Designing a nanobody against a bacterial acyl-CoA thioesterase

The target was an acyl-CoA thioesterase from an Ignavibacteriota bacterium.

Target sequence: MDIEKFSQQITEEVKFHEVDMLGVCNNAVYLSYFEDARLKYLQNLSKKYKFKEFLQNESFVIIARNEIDYLNSSHLDDLLTVYTRIPKVSKSSFIFEHLVYRESDKTEIAKGSGVLVHINRNTKQSMLLPGEFHKAILDFEK

Starting nanobody: QVQLQESGGGLVQPGGSLRLSCAASGTILSTHATGWYRQAPGKERELVASILKSGSPKYAESVEGRFTISRDNVKNTLYLQMNSLKPEDTAMYYCRDFDTNSWGQGTQVTVSS

Predicted complex (target, then binder):
């Protein structure tokens, strides 16, 4: 996968409590790494484009679906980079794409995607994403 | 904006020592994973040493026991102490901040008799 297409990255260090008896990072941990990456992405986006009211009191986003492919194992104390981008923004939802990459040997560890849906807190129904969110994503992803 | 500036490279005889420095601005190295890469002519860039967010150092097998990575949080500077240098250590050395994906311009290390 071409890592240059990703617009953002964070690092993770594989921790003692994240490995199994074989010393291999547990499959579920990568979903937590994706969550860290998404939160950082959205934080940076809102800071750069100054739209603090994107997720106001009346709405929020939820994970509607996660997909992950496990490509190679990672181990205690590995330095992993989690690459993140938003390849698609729809009317009420958007898709994160992630790559977990081990820098020491240039190995792809896991690939994934997540669908996030914008939800009205009271009605529990999907609602439109702000137009400024669409514009911000398009600019950030250029 | 993040700027990383390497220094300390040069020509040294086999068995000699050099200390590389990477001064950073626009980022705080103490809270990031950071490291040193090298690129020899005709070869791909490779990670030789890194400091994790926890402060733990990691080394490529080819340099373990000879190189020491460290960080001065007051000076916001990353170091690579290179001892027992060999001709195969000849390369351009780069520092990197993994969390900002920032690179320095490099400093040349040449080990020859």

The site lay mostly on the target's strands, where hydrophobic Leu79 sat among polar and charged residues: Gln9, Thr11, Glu12, Glu13, Asp77 and Lys106. A loop added Glu103 and Ser104. Residues are numbered sequentially along each chain, without an antibody numbering scheme.

All structures and binding outcomes here were computed, and none was measured. Each variant was made by scripted substitutions in the binder, always starting from the running best and then compared with it.

1. A33S+K53R changed Ala33 in CDR1, which rested against the target's Thr11 and Leu79, and Lys53 in CDR2, which hydrogen-bonded to Thr11. With this pair, the modelled complex seemed more loosely bound, and the starting design stayed the running best. No reliable pose emerged to show which substitution was responsible.

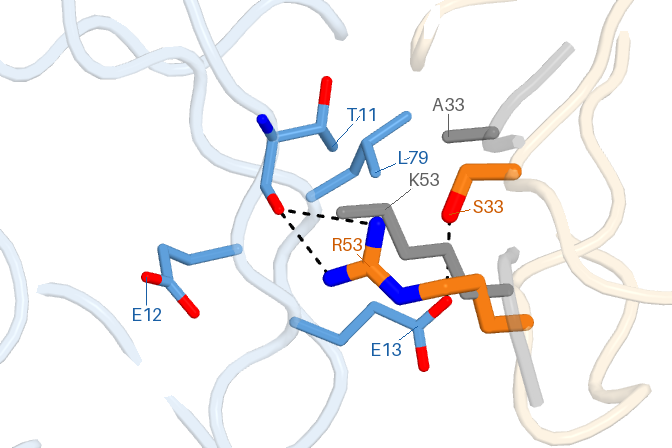
A33S+K53R near target Thr11, Glu13 and Leu79, with old side chains in gray, new ones in orange and target residues in blue. Each close-up shows one of several predicted models, with close polar atoms joined by dashes; only those that persist from model to model count as bonds in the text.

2. H32F+S50F replaced His32 in CDR1, which had no lasting target contact, and Ser50 in CDR2, which grazed the target's Leu79. The pair was predicted to leave the binder holding more tightly, and it became the running best. Phe32 lay across the target's Thr11, Glu12 and Glu13, while Phe50 met Leu79. The pose shifted: binder Ala33 moved from Thr11 to Glu13, both Ala33 and Lys53 gained backbone hydrogen bonds with Glu13, and framework Glu44 and Arg45 lost their links to target Lys106. The surface buried by the two rings may have outweighed those losses.

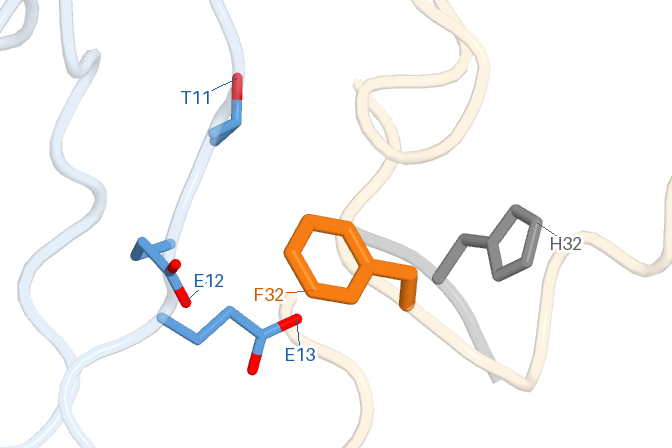
H32F beside target Thr11, Glu12 and Glu13, with the old binder superimposed on the new pose.

3. I28T+D99K altered Ile28 in CDR1 and Asp99 in CDR3, neither of which touched the target consistently in the running best. As far as predicted binding went, the pair was beneficial, and it was carried forward. Neither new residue made a steady contact, so contacts did not explain the gain. Trading a negative charge for a positive one may have suited this acidic site from a distance.

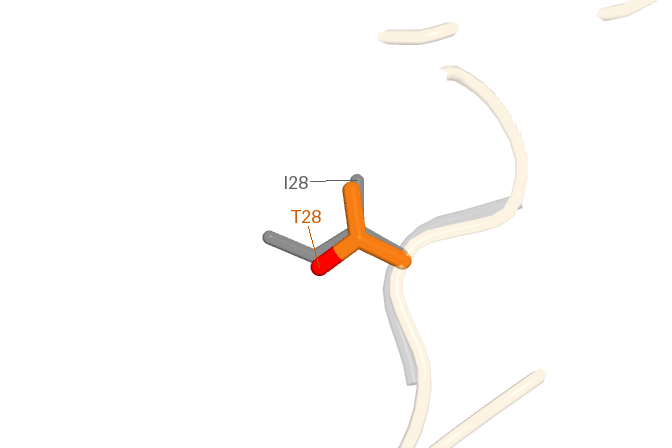
I28T, with no target residue near enough to be drawn.

4. A33S+S56K changed Ala33, now against the target's Glu13 and Leu79, and Ser56 in CDR2, which brushed Asp77. With these substitutions, the computed complex seemed more tightly bound, making this the running best. Ser33 kept alanine's contacts and added a hydrogen bond to Glu13, while Lys56 formed a salt bridge with Asp77. Binder Arg45 regained its backbone hydrogen bond with target Lys106, and binder Phe98 picked up contact with Glu103. Either new polar pairing could have helped. A33S had also appeared in variant 1, so its partner substitution or the surrounding design probably mattered.

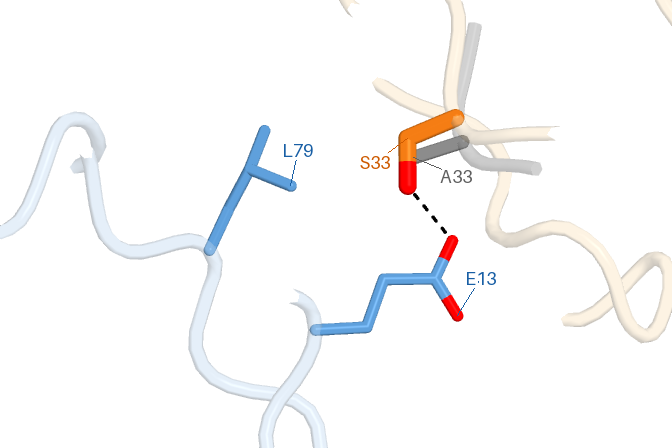
A33S beside target Glu13 and Leu79.

5. F50L+L52K replaced two CDR2 residues: Phe50, on the target's Leu79, and Leu52, against its Glu13 and Asp77. The prediction left the binder holding far less tightly, and the variant was dropped. Its pose was too uncertain to read. Lysine might look suited to two acidic neighbors, but the pair plausibly gave up close nonpolar packing.

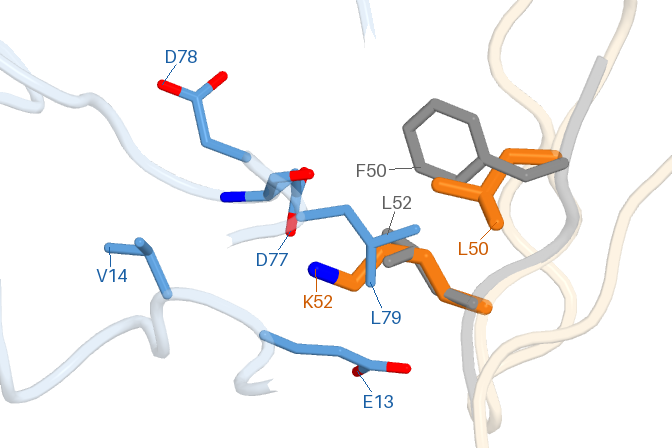
F50L+L52K superimposed on the earlier pose, near target Glu13, Asp77 and Leu79.

6. S33N+F50H changed Ser33, hydrogen-bonded to the target's Glu13, and Phe50, which shared target Leu79 with it. For modelled binding, the pair was strongly detrimental and was discarded. The binder could not be placed with confidence. Asparagine may have crowded serine's space, and polar histidine may have been a poor partner for leucine.

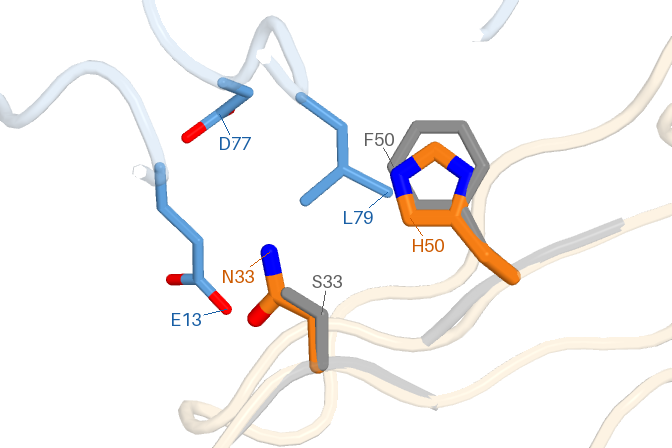
S33N+F50H overlaid on the earlier pose, with target Glu13, Asp77 and Leu79.

7. F32L+S33G altered Phe32, which spanned the target's Thr11 to Glu13, and Ser33, which contacted Glu13 and Leu79. With both changes, the predicted complex seemed far more loosely bound, and neither was kept. Leu32 only skimmed Thr11 and Glu13, and Gly33 hardly reached Glu13. Binder Arg45 and Phe98 also lost contact with target Lys106 and Glu103, respectively. The smaller residues apparently could not keep CDR1 seated on the strand.

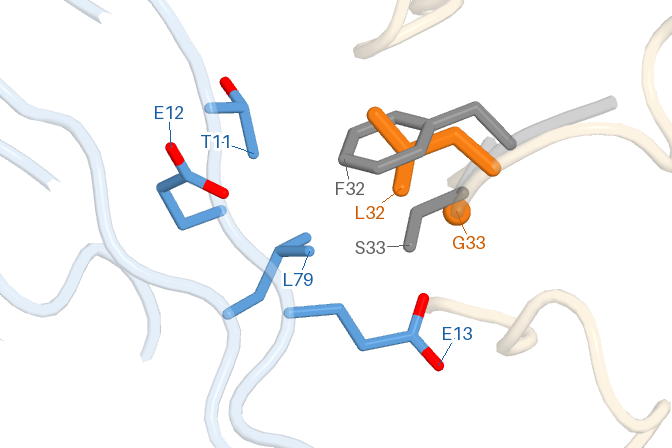
F32L+S33G near target Thr11, Glu12, Glu13 and Leu79.

8. F32Y+N101Q added a hydroxyl to the ring lying on the target's Thr11 to Glu13 and lengthened CDR3's Asn101, which hydrogen-bonded to target Gln9. The binder was expected to hold much less tightly, so the running best stood. No dependable pose was found. Both changes were conservative, which suggested that at least one position had little room for extra atoms.

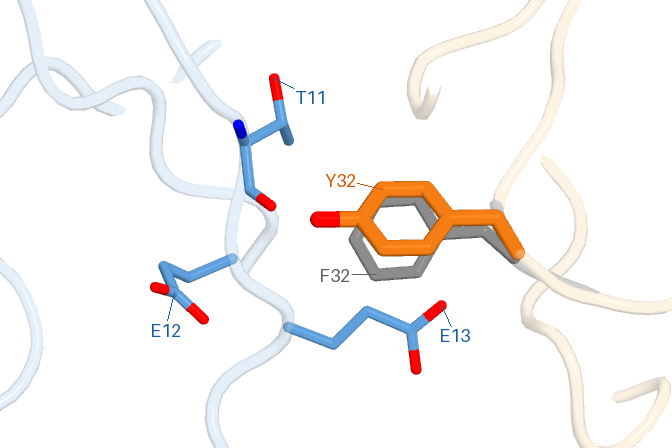
F32Y placed on the earlier pose, beside target Thr11, Glu12 and Glu13.

9. F32N+K58V replaced Phe32 on that same target strand and Lys58 in CDR2, which lightly touched target Asp77. In terms of computed binding, this was highly detrimental, and it was set aside. Neither new residue held a contact. Binder Ser33 lost its backbone hydrogen bond with Glu13 and its packing against Glu13 and Leu79, although binder Lys53, Lys56 and Phe98 gained contacts. The ring may have helped position its neighbor as well as covering the strand.

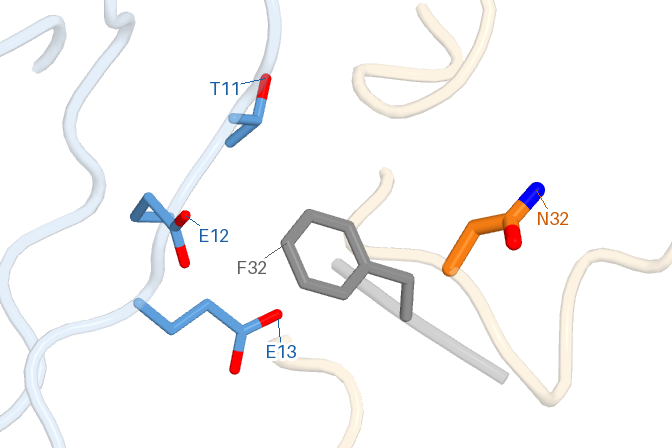
F32N with target Thr11, Glu12 and Glu13.

10. L52G+F98Y changed Leu52, against the target's Glu13 and Asp77, and Phe98 in CDR3, nestled among its Thr11, Leu79 and Glu103. With this pair, the modelled complex seemed much more loosely bound, and the running best was unchanged. There was no trustworthy pose. Glycine could have left a gap and loosened the loop, or tyrosine's hydroxyl could have been costly to bury.

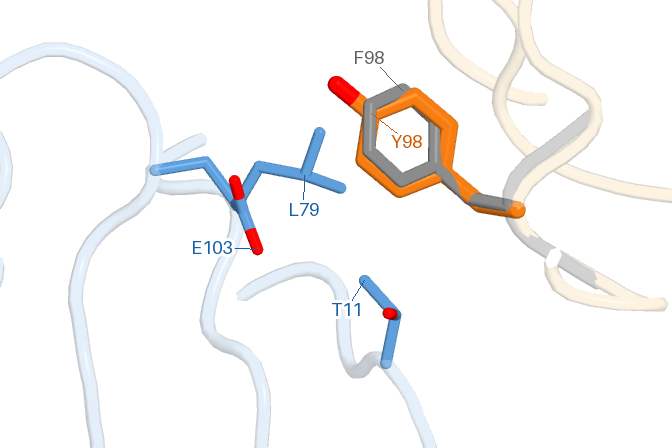
F98Y superimposed on the earlier pose, among target Thr11, Leu79 and Glu103.

11. F98R+N101R put arginines in place of Phe98, on the target's Thr11, Leu79 and Glu103, and Asn101, on its Gln9. These were predicted to leave binding far weaker and were not retained. The pose was unresolved, but any attraction to the site's acids probably failed to repay putting a long, charged side chain beside Leu79 or disturbing the Gln9 contact.

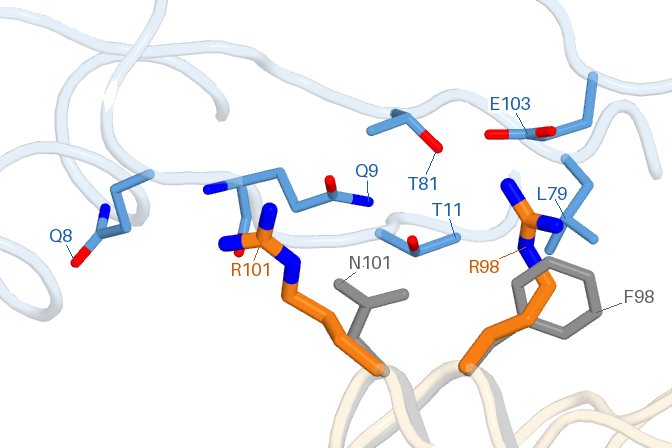
F98R+N101R overlaid on the earlier pose, near target Gln9, Thr11, Leu79 and Glu103.

12. L52I+K58V changed Leu52, which leaned on the target's Glu13 and Asp77, and Lys58, at the edge of Asp77. As far as predicted binding went, the pair was very detrimental and was dropped. Ile52 kept leucine's partners, while Val58 made no steady contact. Binder Arg45 lost its bond with target Lys106, and Phe98 its contact with Glu103. The local contacts hardly explained so large a fall. Both variants containing K58V fared badly, so the lost charge may have mattered, but it was never tested alone.

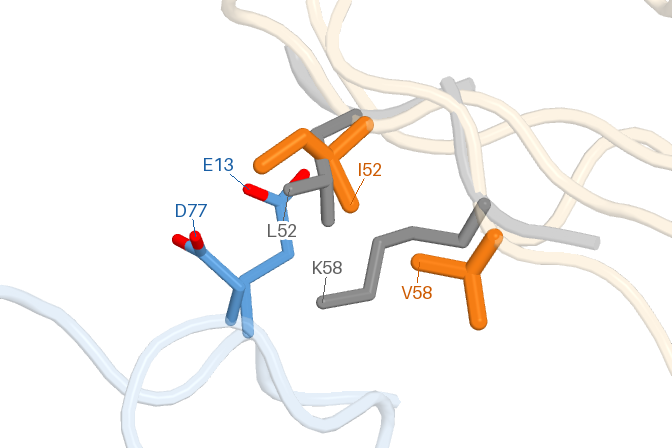
L52I+K58V beside target Glu13 and Asp77.

13. F32K+F98L replaced the rings of Phe32, over the target's Thr11 to Glu13, and Phe98, over its Thr11, Leu79 and Glu103. The computed result left the binder far less tightly attached, and the running best remained. No convincing pose emerged. Losing broad, flat surfaces around Thr11 was a plausible cause.

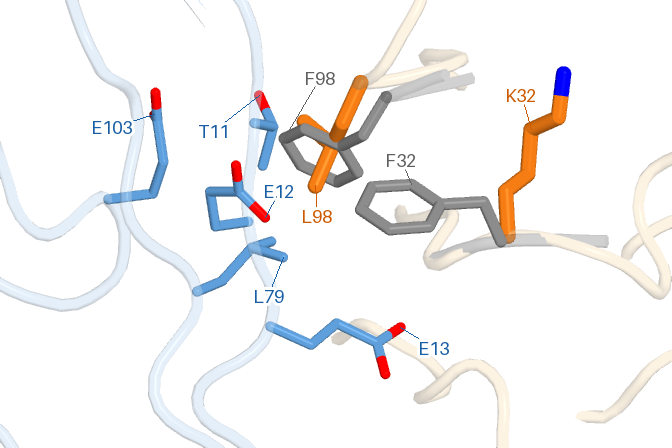
F32K+F98L placed on the earlier pose, with target Thr11, Glu13, Leu79 and Glu103.

14. L52M+K53A changed Leu52, against the target's Glu13 and Asp77, and Lys53, which had a backbone hydrogen bond with Glu13. With these substitutions, the modelled complex seemed more loosely bound, and they were not kept. Met52 and Ala53 preserved those contacts, and binder Lys56 added packing against Asp77, so contacts did not account for the decline. Methionine's flexibility or the lost positive charge might have contributed.

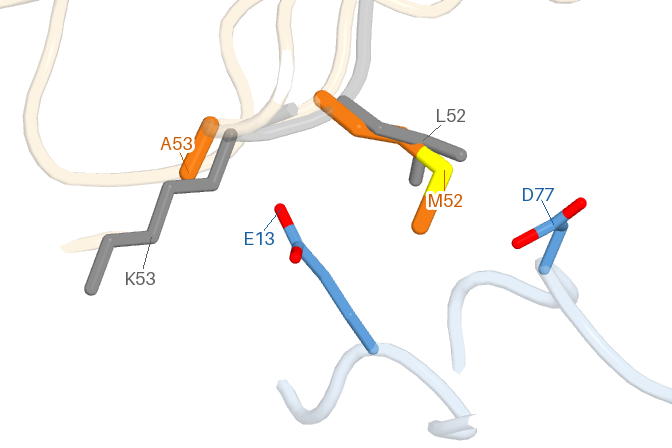
L52M+K53A near target Glu13 and Asp77.

15. S33I+K53M put nonpolar side chains at Ser33 and Lys53, both hydrogen-bonded to the target's Glu13. For expected binding, this was strongly detrimental, and the variant was discarded. It could not be placed reliably. Isoleucine lacked serine's hydroxyl and may have been too bulky, while methionine removed a positive charge near the target's acids.

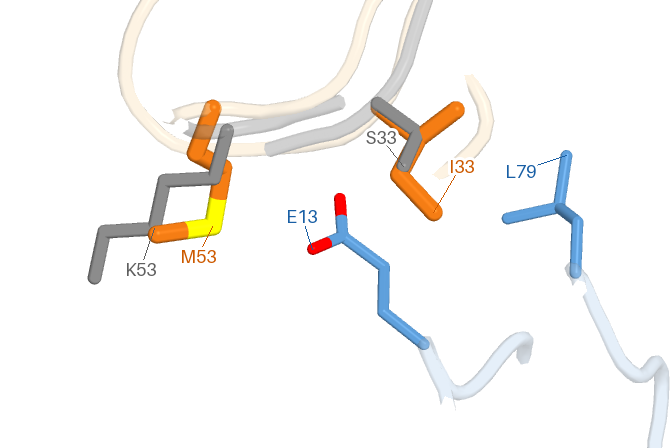
S33I+K53M superimposed on the earlier pose, beside target Glu13 and Leu79.

The best design overall was variant 4, carrying I28T+H32F+A33S+S50F+S56K+D99K. It was predicted to bind far better than the starting nanobody, and its interface was modelled with confidence.

Final sequence: QVQLQESGGGLVQPGGSLRLSCAASGTTLSTFSTGWYRQAPGKERELVAFILKSGKPKYAESVEGRFTISRDNVKNTLYLQMNSLKPEDTAMYYCRDFKTNSWGQGTQVTVSS

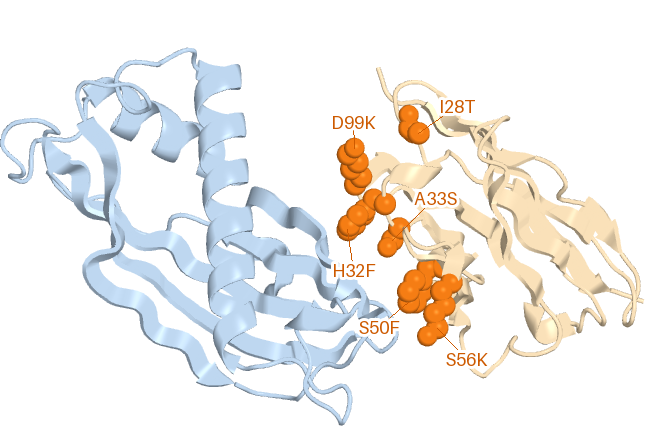
The final complex, with the target in pale blue, the binder in pale orange and side chains that differ from the start as orange spheres.

The predictions favored a binder with a nonpolar center: Phe32 across the target's Thr11 to Glu13, Phe50 and Phe98 on its Leu79, and Leu52 against its Glu13 and Asp77. Polar partners surrounded these, with the binder's small Ser33 bonding to Glu13, Lys56 pairing with Asp77 and Asn101 meeting Gln9. Binder Tyr37, Glu44, Arg45, Leu47 and Arg96 held the target's Glu103, Ser104 and Lys106, but were never varied.

Because substitutions came in pairs, the preference at any single position remained an inference. Within that limit, the predictions favored keeping the three phenylalanines and Leu52, a small hydrogen-bonding residue at 33, and lysines at 53, 56, 58 and 99. They argued against glycine or bulk at 33, longer side chains at 101, and smaller, polar or charged replacements in the nonpolar center, even positive ones facing this acidic site.